# Shaping a nanobody against a C-type lectin domain

How do you grip a surface that mixes charges, amides and aromatic rings? Each polar group we bury gives up its water and needs a partner in return, while the rings offer room for nonpolar contact. That is the problem posed by our site on a C-type lectin domain-containing protein, a patch of loops and strands with a little helix.

Here is the target: ELLLHLAVLRLNKMITESGGKIFTSNGKYADFDATVEKCQEAGGSIATPRSPGENDAILHFVKTHNTYAYLGIKQSLIPGKFQFLNGAQLSYTNWYSNEPAGKGEEECVEMYTDGTWNDKRCNKNHLIVCQF

And here is our starting binder, a 119-residue nanobody: EVQLQESGGGLVQAGGSLRLSCAASGRTISDYEMGWFRQAPGKEREFVAEIELNGVPAYYADSVKGRFTISRDNAKNTVYLQMNSLKPEDTAVYYCAAMERPGHEYDYWGQGTQVTVSS

Here is the predicted structure of the unmutated complex.
Amino acid sequence: ELLLHLAVLRLNKMITESGGKIFTSNGKYADFDATVEKCQEAGGSIATPRSPGENDAILHFVKTHNTYAYLGIKQSLIPGKFQFLNGAQLSYTNWYSNEPAGKGEEECVEMYTDGTWNDKRCNKNHLIVCQF
Amino acid sequence: EVQLQESGGGLVQAGGSLRLSCAASGRTISDYEMGWFRQAPGKEREFVAEIELNGVPAYYADSVKGRFTISRDNAKNTVYLQMNSLKPEDTAVYYCAAMERPGHEYDYWGQGTQVTVSS
């Protein structure tokens, strides 16, 4: 039953997977806070890549929609230093050259259509991508 | 380098509408985030609206949300700002701007077009 549902979702290109994580998008757009909330309401969390494979799985949706998506990463108390939403230190990163460069004013992180990351203000209207 | 030229400004009574156009030349705008800004006399330039590559509006300033609509037509290399329910407070020079690939500042600016809203 579950394997059949996953097969249908994969066939329709509705999900991507990496390791034990599943990623998907509802095709809708929101600011960062709303994205975190909507992913939590769905029983998951905002897409948070921890490896190149997870980054590529999220990138599928960013490329398909030709737009940006917020990631589950925010600036720490130290301007220019970024961490997971739970405060844990990043190990895998995929910053675009010379990023982050927002000089402490851009607290959120977005994925661009090439899969690289940029710091950005949290109030932009970006594609919602969740993980489960 | 991309060059930007705004048009469509003018004098309009409060409650009226105007449609601004920003024609680009030199490069296609398909790879640029595009935005509109405005500057009233004696004030700092302020952000109005931004549109993503695929034509989805990225953000509107609170002062214009619900009244202004940004759009783009990459085939015509043009960005638009539909301004409805205009108020005297919307009086300003309006600038089109382009940001090359994810950056932190708009790199290219138009010359501006005057919008004057009379009461």

Every structure and binding effect we discuss is a model's prediction, and none is an experimental finding. Residues are numbered sequentially along each chain, not by an antibody scheme.

The nanobody engages the site through its binding loops, CDR1, CDR2 and CDR3. Each round swaps one or two of its residues and compares the result with the parent, the best design so far.

## Round 1: V56G and G103D

The V56G, G103D variant shows poorer predicted binding. In the parent, Val56 of CDR2 rests against the target's Tyr29, and Gly103 of CDR3 grazes the target's Lys120. The variant has no reliable pose. Losing valine's nonpolar surface could hurt, as could adding an acid, but we cannot separate the two. The starting design remains the parent.

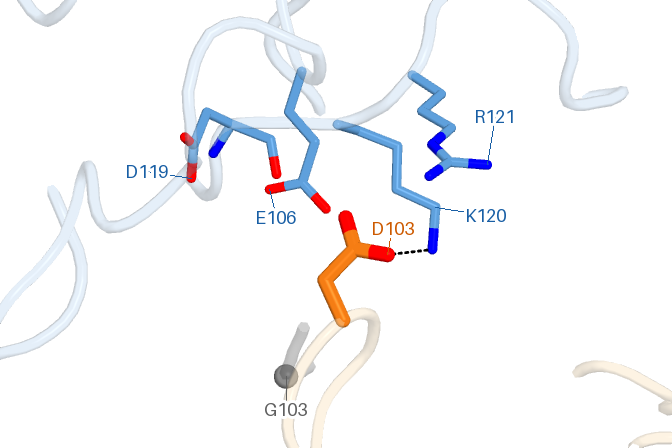
G103D near the target's Glu106, Asp119 and Lys120, with the old side chain gray, the new one orange and target residues blue. Only one of the repeated predictions is pictured each time, with dashes for its possible hydrogen bonds; some don't hold up in repeat predictions, and the text doesn't count them.

## Round 2: P102R

With P102R, the binder is predicted to underperform the parent, so we drop it. Pro102 in CDR3 lies against the target's Tyr112 and Asn118; with arginine, the model cannot settle on a placement. A compact ring that restrains the loop probably suits this spot better than a long, flexible cation.

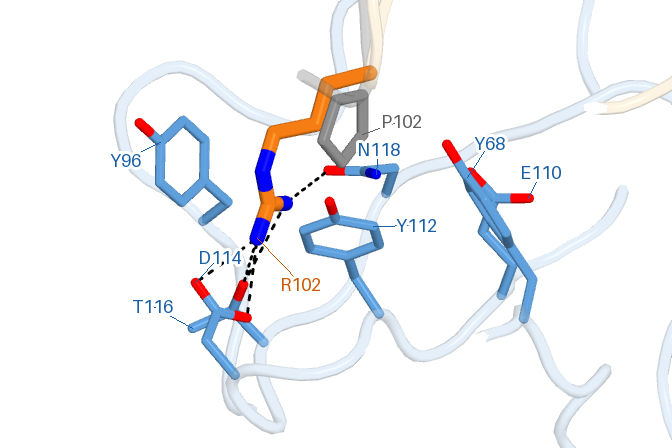
P102R with the target's Tyr112 and Asn118.

## Round 3: Y59H and R101M

For Y59H with R101M, the computed verdict is detrimental, and neither stays. Tyr59 in CDR2 leans on the target's Asn123. Arg101 in CDR3 lies against the target's Tyr96 and Tyr112, forms a salt bridge with Asp114 and hydrogen-bonds to Thr116. The variant's pose is uncertain. Methionine cannot replace those polar links, though either swap could be responsible.

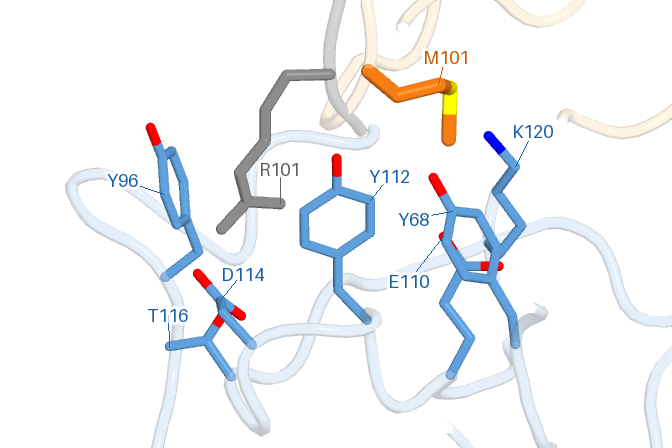
R101M with the target's Tyr96, Tyr112, Asp114 and Thr116.

## Round 4: E52M

Against the target, E52M is predicted to perform better than the parent. Glu52 in CDR2 hydrogen-bonds to the target's Thr67 and His126. Methionine gives that up and settles against the target's Tyr29. Why would that pay? Perhaps those bonds never repay the cost of stripping water from a carboxylate, while methionine suits an aromatic neighbor. This is our new parent.

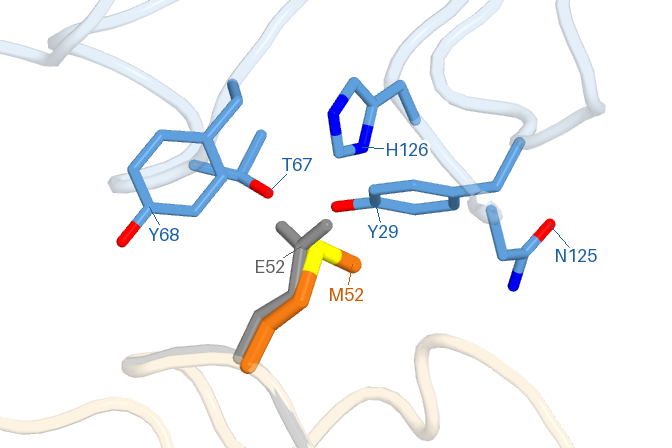
E52M with the target's Tyr29, Thr67 and His126.

## Round 5: G103L

The G103L variant shows essentially unchanged predicted binding. In the current parent, the backbone of Gly103 hydrogen-bonds to the target's Lys120, which leucine only brushes. At the target's Asn118, the binder's Arg101 gains a hydrogen bond and its His104 loses one. There seems to be room for bulk here, but no reward. We keep glycine.

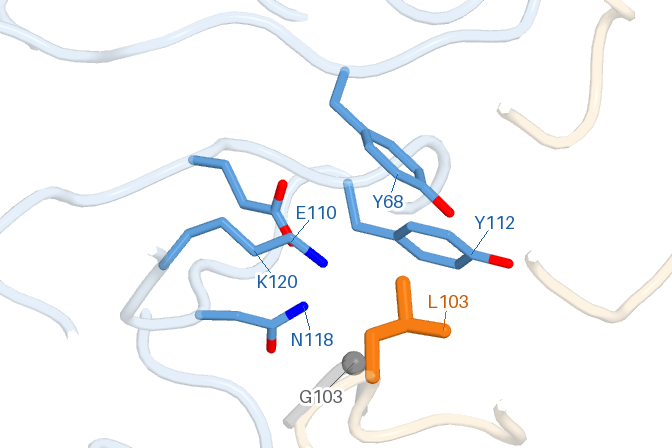
G103L with the target's Asn118 and Lys120.

## Round 6: H104R

With H104R, the binder falls behind the parent in the predictions. His104 in CDR3 nestles among the target's Glu99, Ala101, Glu106 and Asp119, hydrogen-bonding to the acids and to Asn118. You might expect arginine to welcome those acids, yet no dependable pose emerges. The pocket may need histidine's compact geometry more than a positive charge. Histidine stays.

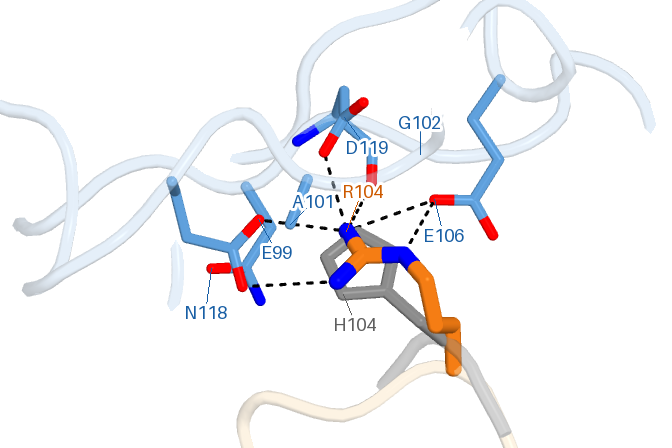
H104R with the target's Glu99, Glu106, Asn118 and Asp119.

## Round 7: N54P

For N54P, the computed verdict is strongly detrimental, and we discard it. Asn54 in CDR2 hydrogen-bonds to the target's Tyr29 and the backbone of His65, and rests on Asn66. The proline variant cannot be placed with confidence. Proline has no hydrogen to donate and restricts the backbone, so it may both remove bonds and distort the loop.

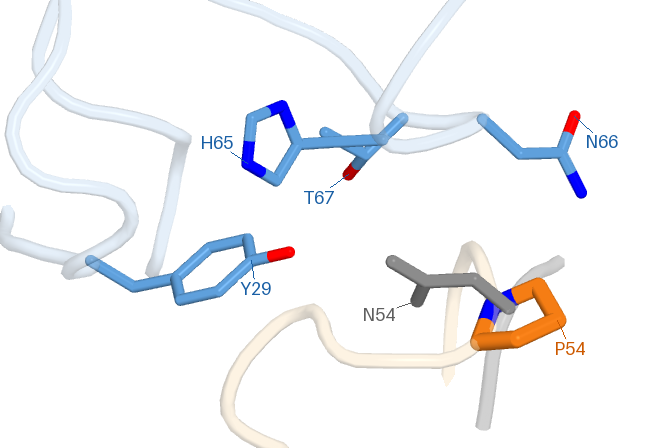
N54P laid onto the parent's pose, with the target's Tyr29, His65 and Asn66.

## Round 8: R101T

Against the target, R101T is expected to perform far worse than the parent. Arg101 reaches along the target's Tyr112 to Asp114 and Thr116, and with threonine we get no trustworthy pose. This time the swap stands alone, so we can infer that arginine's reach, its charge or both matter. We keep arginine.

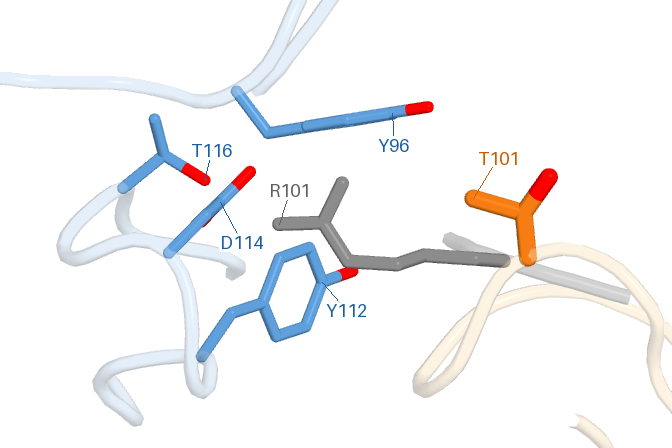
R101T with the target's Tyr112, Asp114 and Thr116.

## Round 9: E33D

The E33D variant shows much better predicted binding. Glu33 in CDR1 lies against the target's Tyr68, hydrogen-bonds to it and forms a salt bridge with Lys120. Aspartate, one carbon shorter, keeps the Tyr68 contacts and loses the bridge. Meanwhile, the binder's Met52 gains contact with the target's Tyr68, and its Leu53 with Asn66. The shorter acid may let CDR2 sit closer. We carry E33D forward alongside E52M.

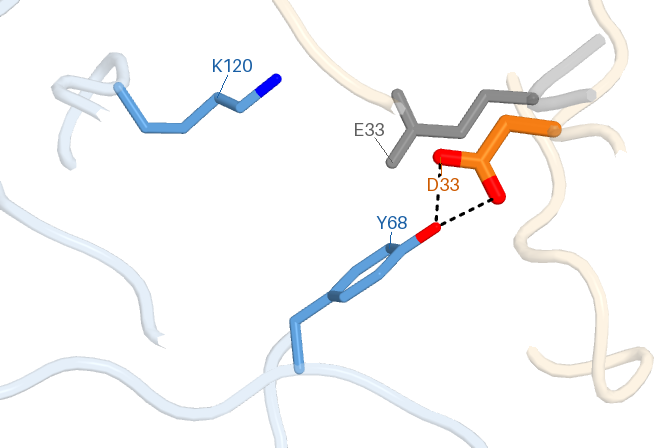
E33D with the target's Tyr68 and Lys120.

## Round 10: L53S

With L53S, the binder is predicted to underperform the parent by a wide margin. Leu53 in CDR2 now lies across the target's Asn66 and Tyr68, and serine leaves the pose unresolved. A small hydroxyl side chain presumably cannot cover the surface that leucine does. Leucine stays.

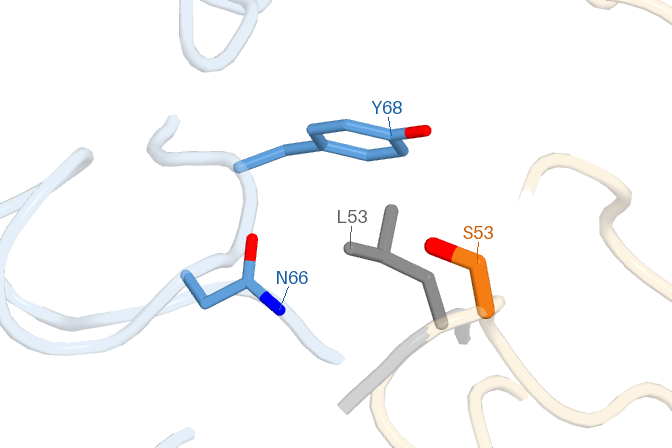
L53S with the target's Asn66 and Tyr68.

## Round 11: L53N and R101H

For L53N with R101H, the computed verdict is heavily unfavorable, and we take neither. Asn53 trades leucine's packing for a hydrogen bond to the target's Asn66. His101 abandons arginine's partners, including Asp114, to touch and hydrogen-bond with the target's Tyr68 and Thr113.

Elsewhere, the binder's Asp33, Met52 and His104 lose packing against Tyr68, Tyr29 and Glu99, respectively. The new bonds apparently cannot cover these losses, though we cannot apportion the blame.

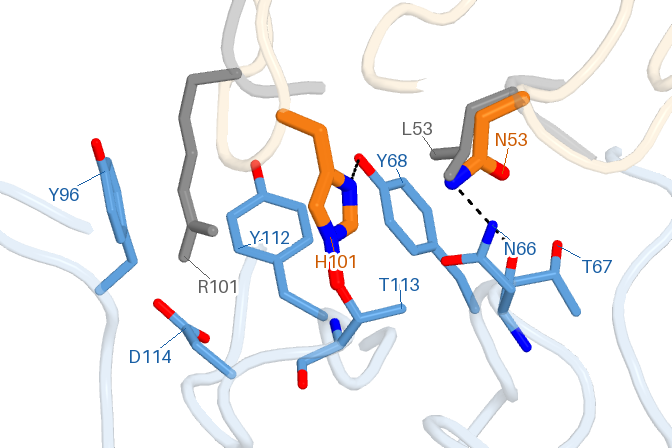
L53N and R101H with the target's Asn66, Tyr68, Thr113 and Asp114.

## Round 12: Y59R

Against the target, Y59R is predicted to fare far worse than the parent, so we leave it behind. Tyr59 both touches and hydrogen-bonds to the target's Asn123; arginine keeps only the touch. The binder's His104 also loses its hydrogen bond to Asp119. One possible cost is bringing a positive charge near the target's Lys124.

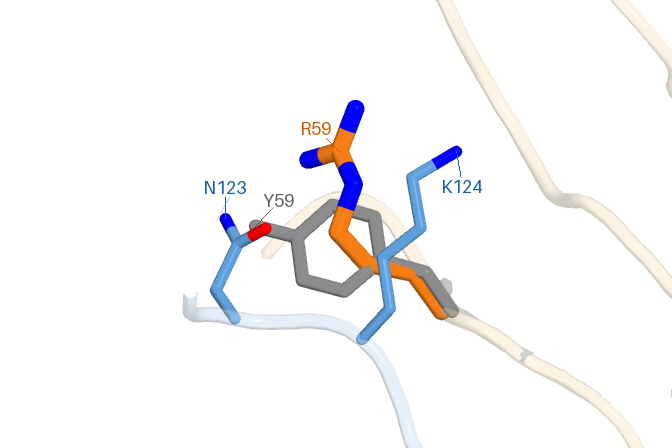
Y59R with the target's Asn123 and Lys124.

## Round 13: P57Q

The P57Q variant shows much poorer predicted binding, and we keep proline. Pro57 in CDR2 hydrogen-bonds through its backbone to the target's Asn125. Glutamine has the same carbonyl, yet yields no convincing pose. Proline's ring may be what holds that backbone in position.

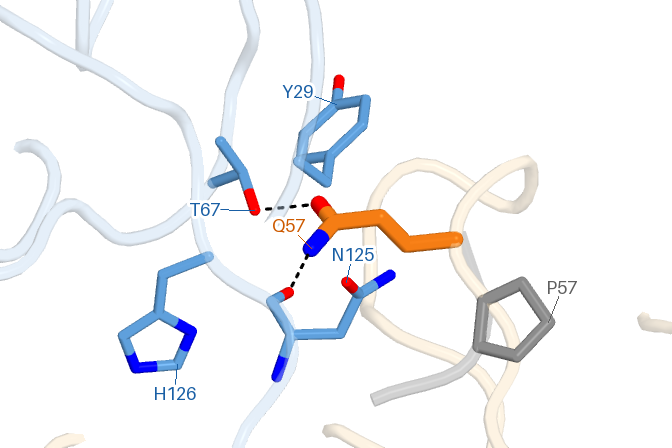
P57Q with the target's Asn125 and His126.

## Round 14: D31N and Y59L

With D31N and Y59L, the binder is predicted to outperform the parent, and both carry forward. Asp31 in CDR1 has no lasting target contact, while asparagine just brushes the target's Tyr112. Leu59 still leans on the target's Asn123, without tyrosine's hydrogen bond, and the binder's His104 loses its bond to Asp119.

Notice that Y59R loses those same bonds, so they alone cannot explain either result. Removing a charge at 31 or placing a nonpolar group at 59 may help, but neither is tested alone.

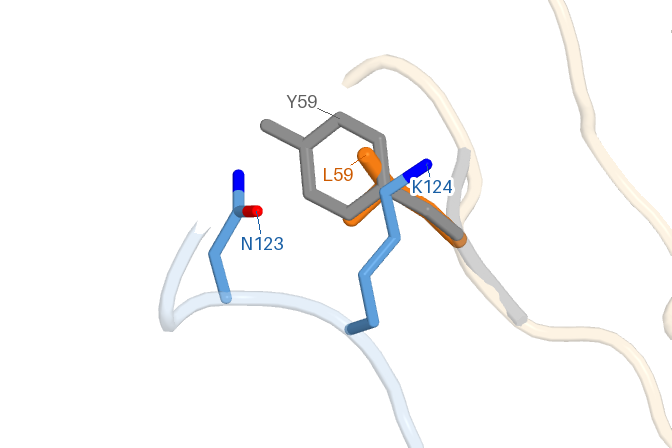
Y59L with the target's Asn123 and Lys124.

## Round 15: H104F

For H104F, the computed verdict is detrimental, so histidine remains. His104 hydrogen-bonds to the target's Glu99 and Glu106 and fits against them, Ala101 and Asp119. Phenylalanine keeps only the packing with Glu106, and the binder's Pro102 exchanges contact with Tyr96 for Tyr68. Taken with H104R, this suggests the pocket needs a small ring that can also hydrogen-bond.

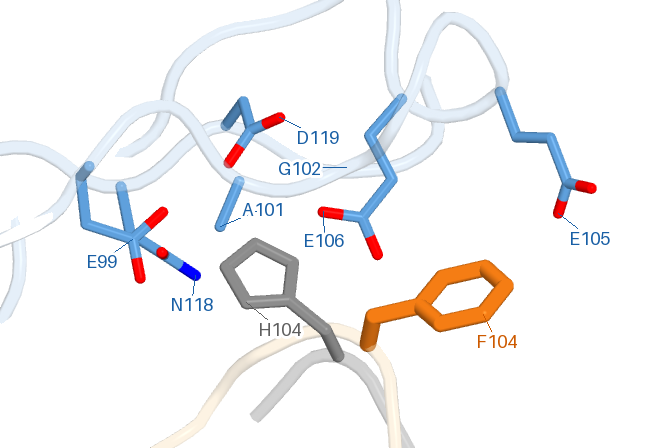
H104F with the target's Glu99, Ala101, Glu106 and Asp119.

## Round 16: E50L

Against the target, E50L is expected to do far worse than the parent, and we reject it. Glu50 in CDR2 lies along the target's Lys124 and forms a salt bridge with it. With leucine, no clear pose appears. Leucine offers bulk, but would presumably leave the lysine's charge without a partner.

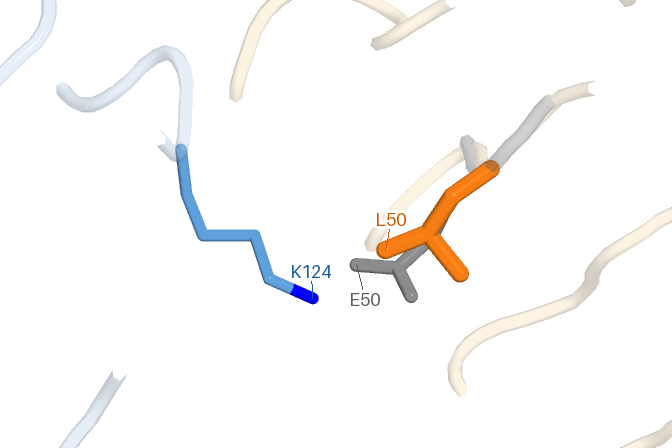
E50L laid onto the parent's pose, with the target's Lys124.

## Round 17: E50S

The E50S variant shows far poorer predicted binding. Serine hardly reaches the target's Lys124, and the salt bridge is gone. With both a nonpolar and a small polar replacement faring badly, glutamate's charge and reach look important. We keep Glu50.

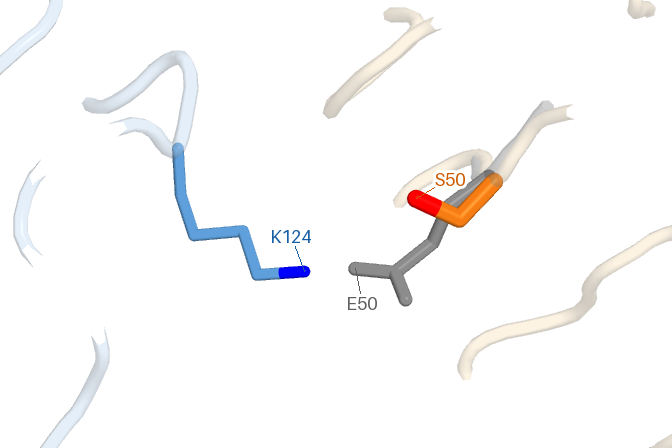
E50S with the target's Lys124.

## Round 18: M52E

With M52E, the binder is predicted to fall far short of the parent. Met52 lies against the target's Tyr29 and Tyr68. Glutamate recovers its original hydrogen bonds to Thr67 and His126 and still touches Tyr68, but loses Tyr29. This reversal echoes round 4: nonpolar contact seems worth more here than those bonds. Methionine stays.

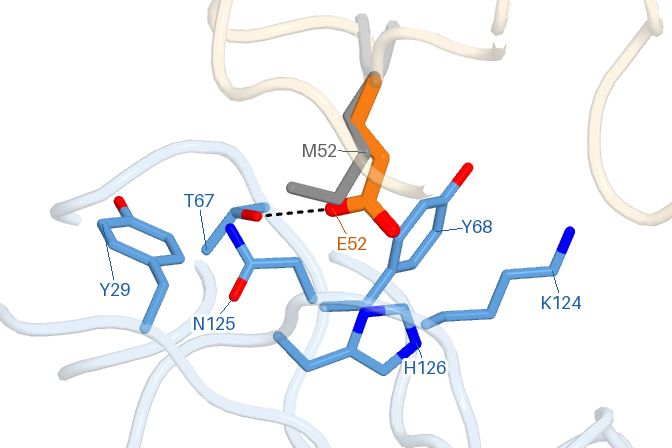
M52E with the target's Tyr29, Thr67, Tyr68 and His126.

## What this target wants

The best design comes from round 14 and carries D31N, E33D, E52M and Y59L. It is predicted to bind far better than the start, with a confidently modelled interface.

Here is its sequence: EVQLQESGGGLVQAGGSLRLSCAASGRTISNYDMGWFRQAPGKEREFVAEIMLNGVPALYADSVKGRFTISRDNAKNTVYLQMNSLKPEDTAVYYCAAMERPGHEYDYWGQGTQVTVSS

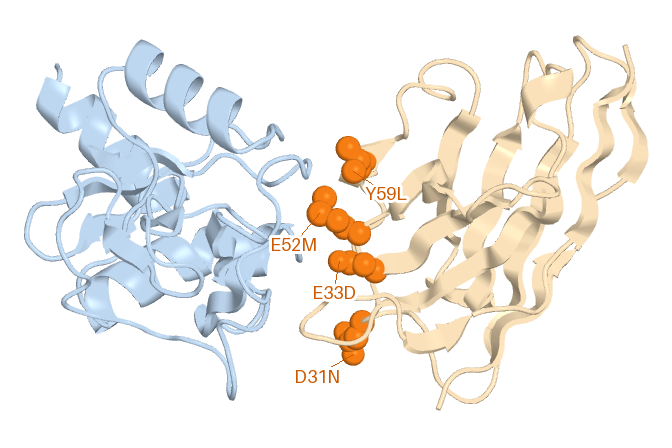
The final complex, with the target pale blue, the binder pale orange and the side chains changed from the start as orange spheres.

Around the target's Tyr29 and Tyr68, the predictions favor nonpolar side chains at binder positions 52 and 53, methionine and leucine, with a short acid at 33. The binder's Val56 also touches Tyr29, though it is never tested alone. Asn31 and Leu59 are favored as a pair.

At the target's charged groups, the predictions favor closely matched partners: the binder's Glu50 for Lys124, Arg101 for Asp114, and His104 for Glu99 and Glu106. They also favor keeping the binder's Asn54 for its hydrogen bonds, and Pro57 and Pro102, probably for loop shape. Position 103 tolerates leucine without gain.

What should we avoid? The predictions argue against arginine at 59, 102 or 104, against removing the charge at 50 or 101, and against giving up packing at 52 or 53 for polar groups, even ones that make hydrogen bonds.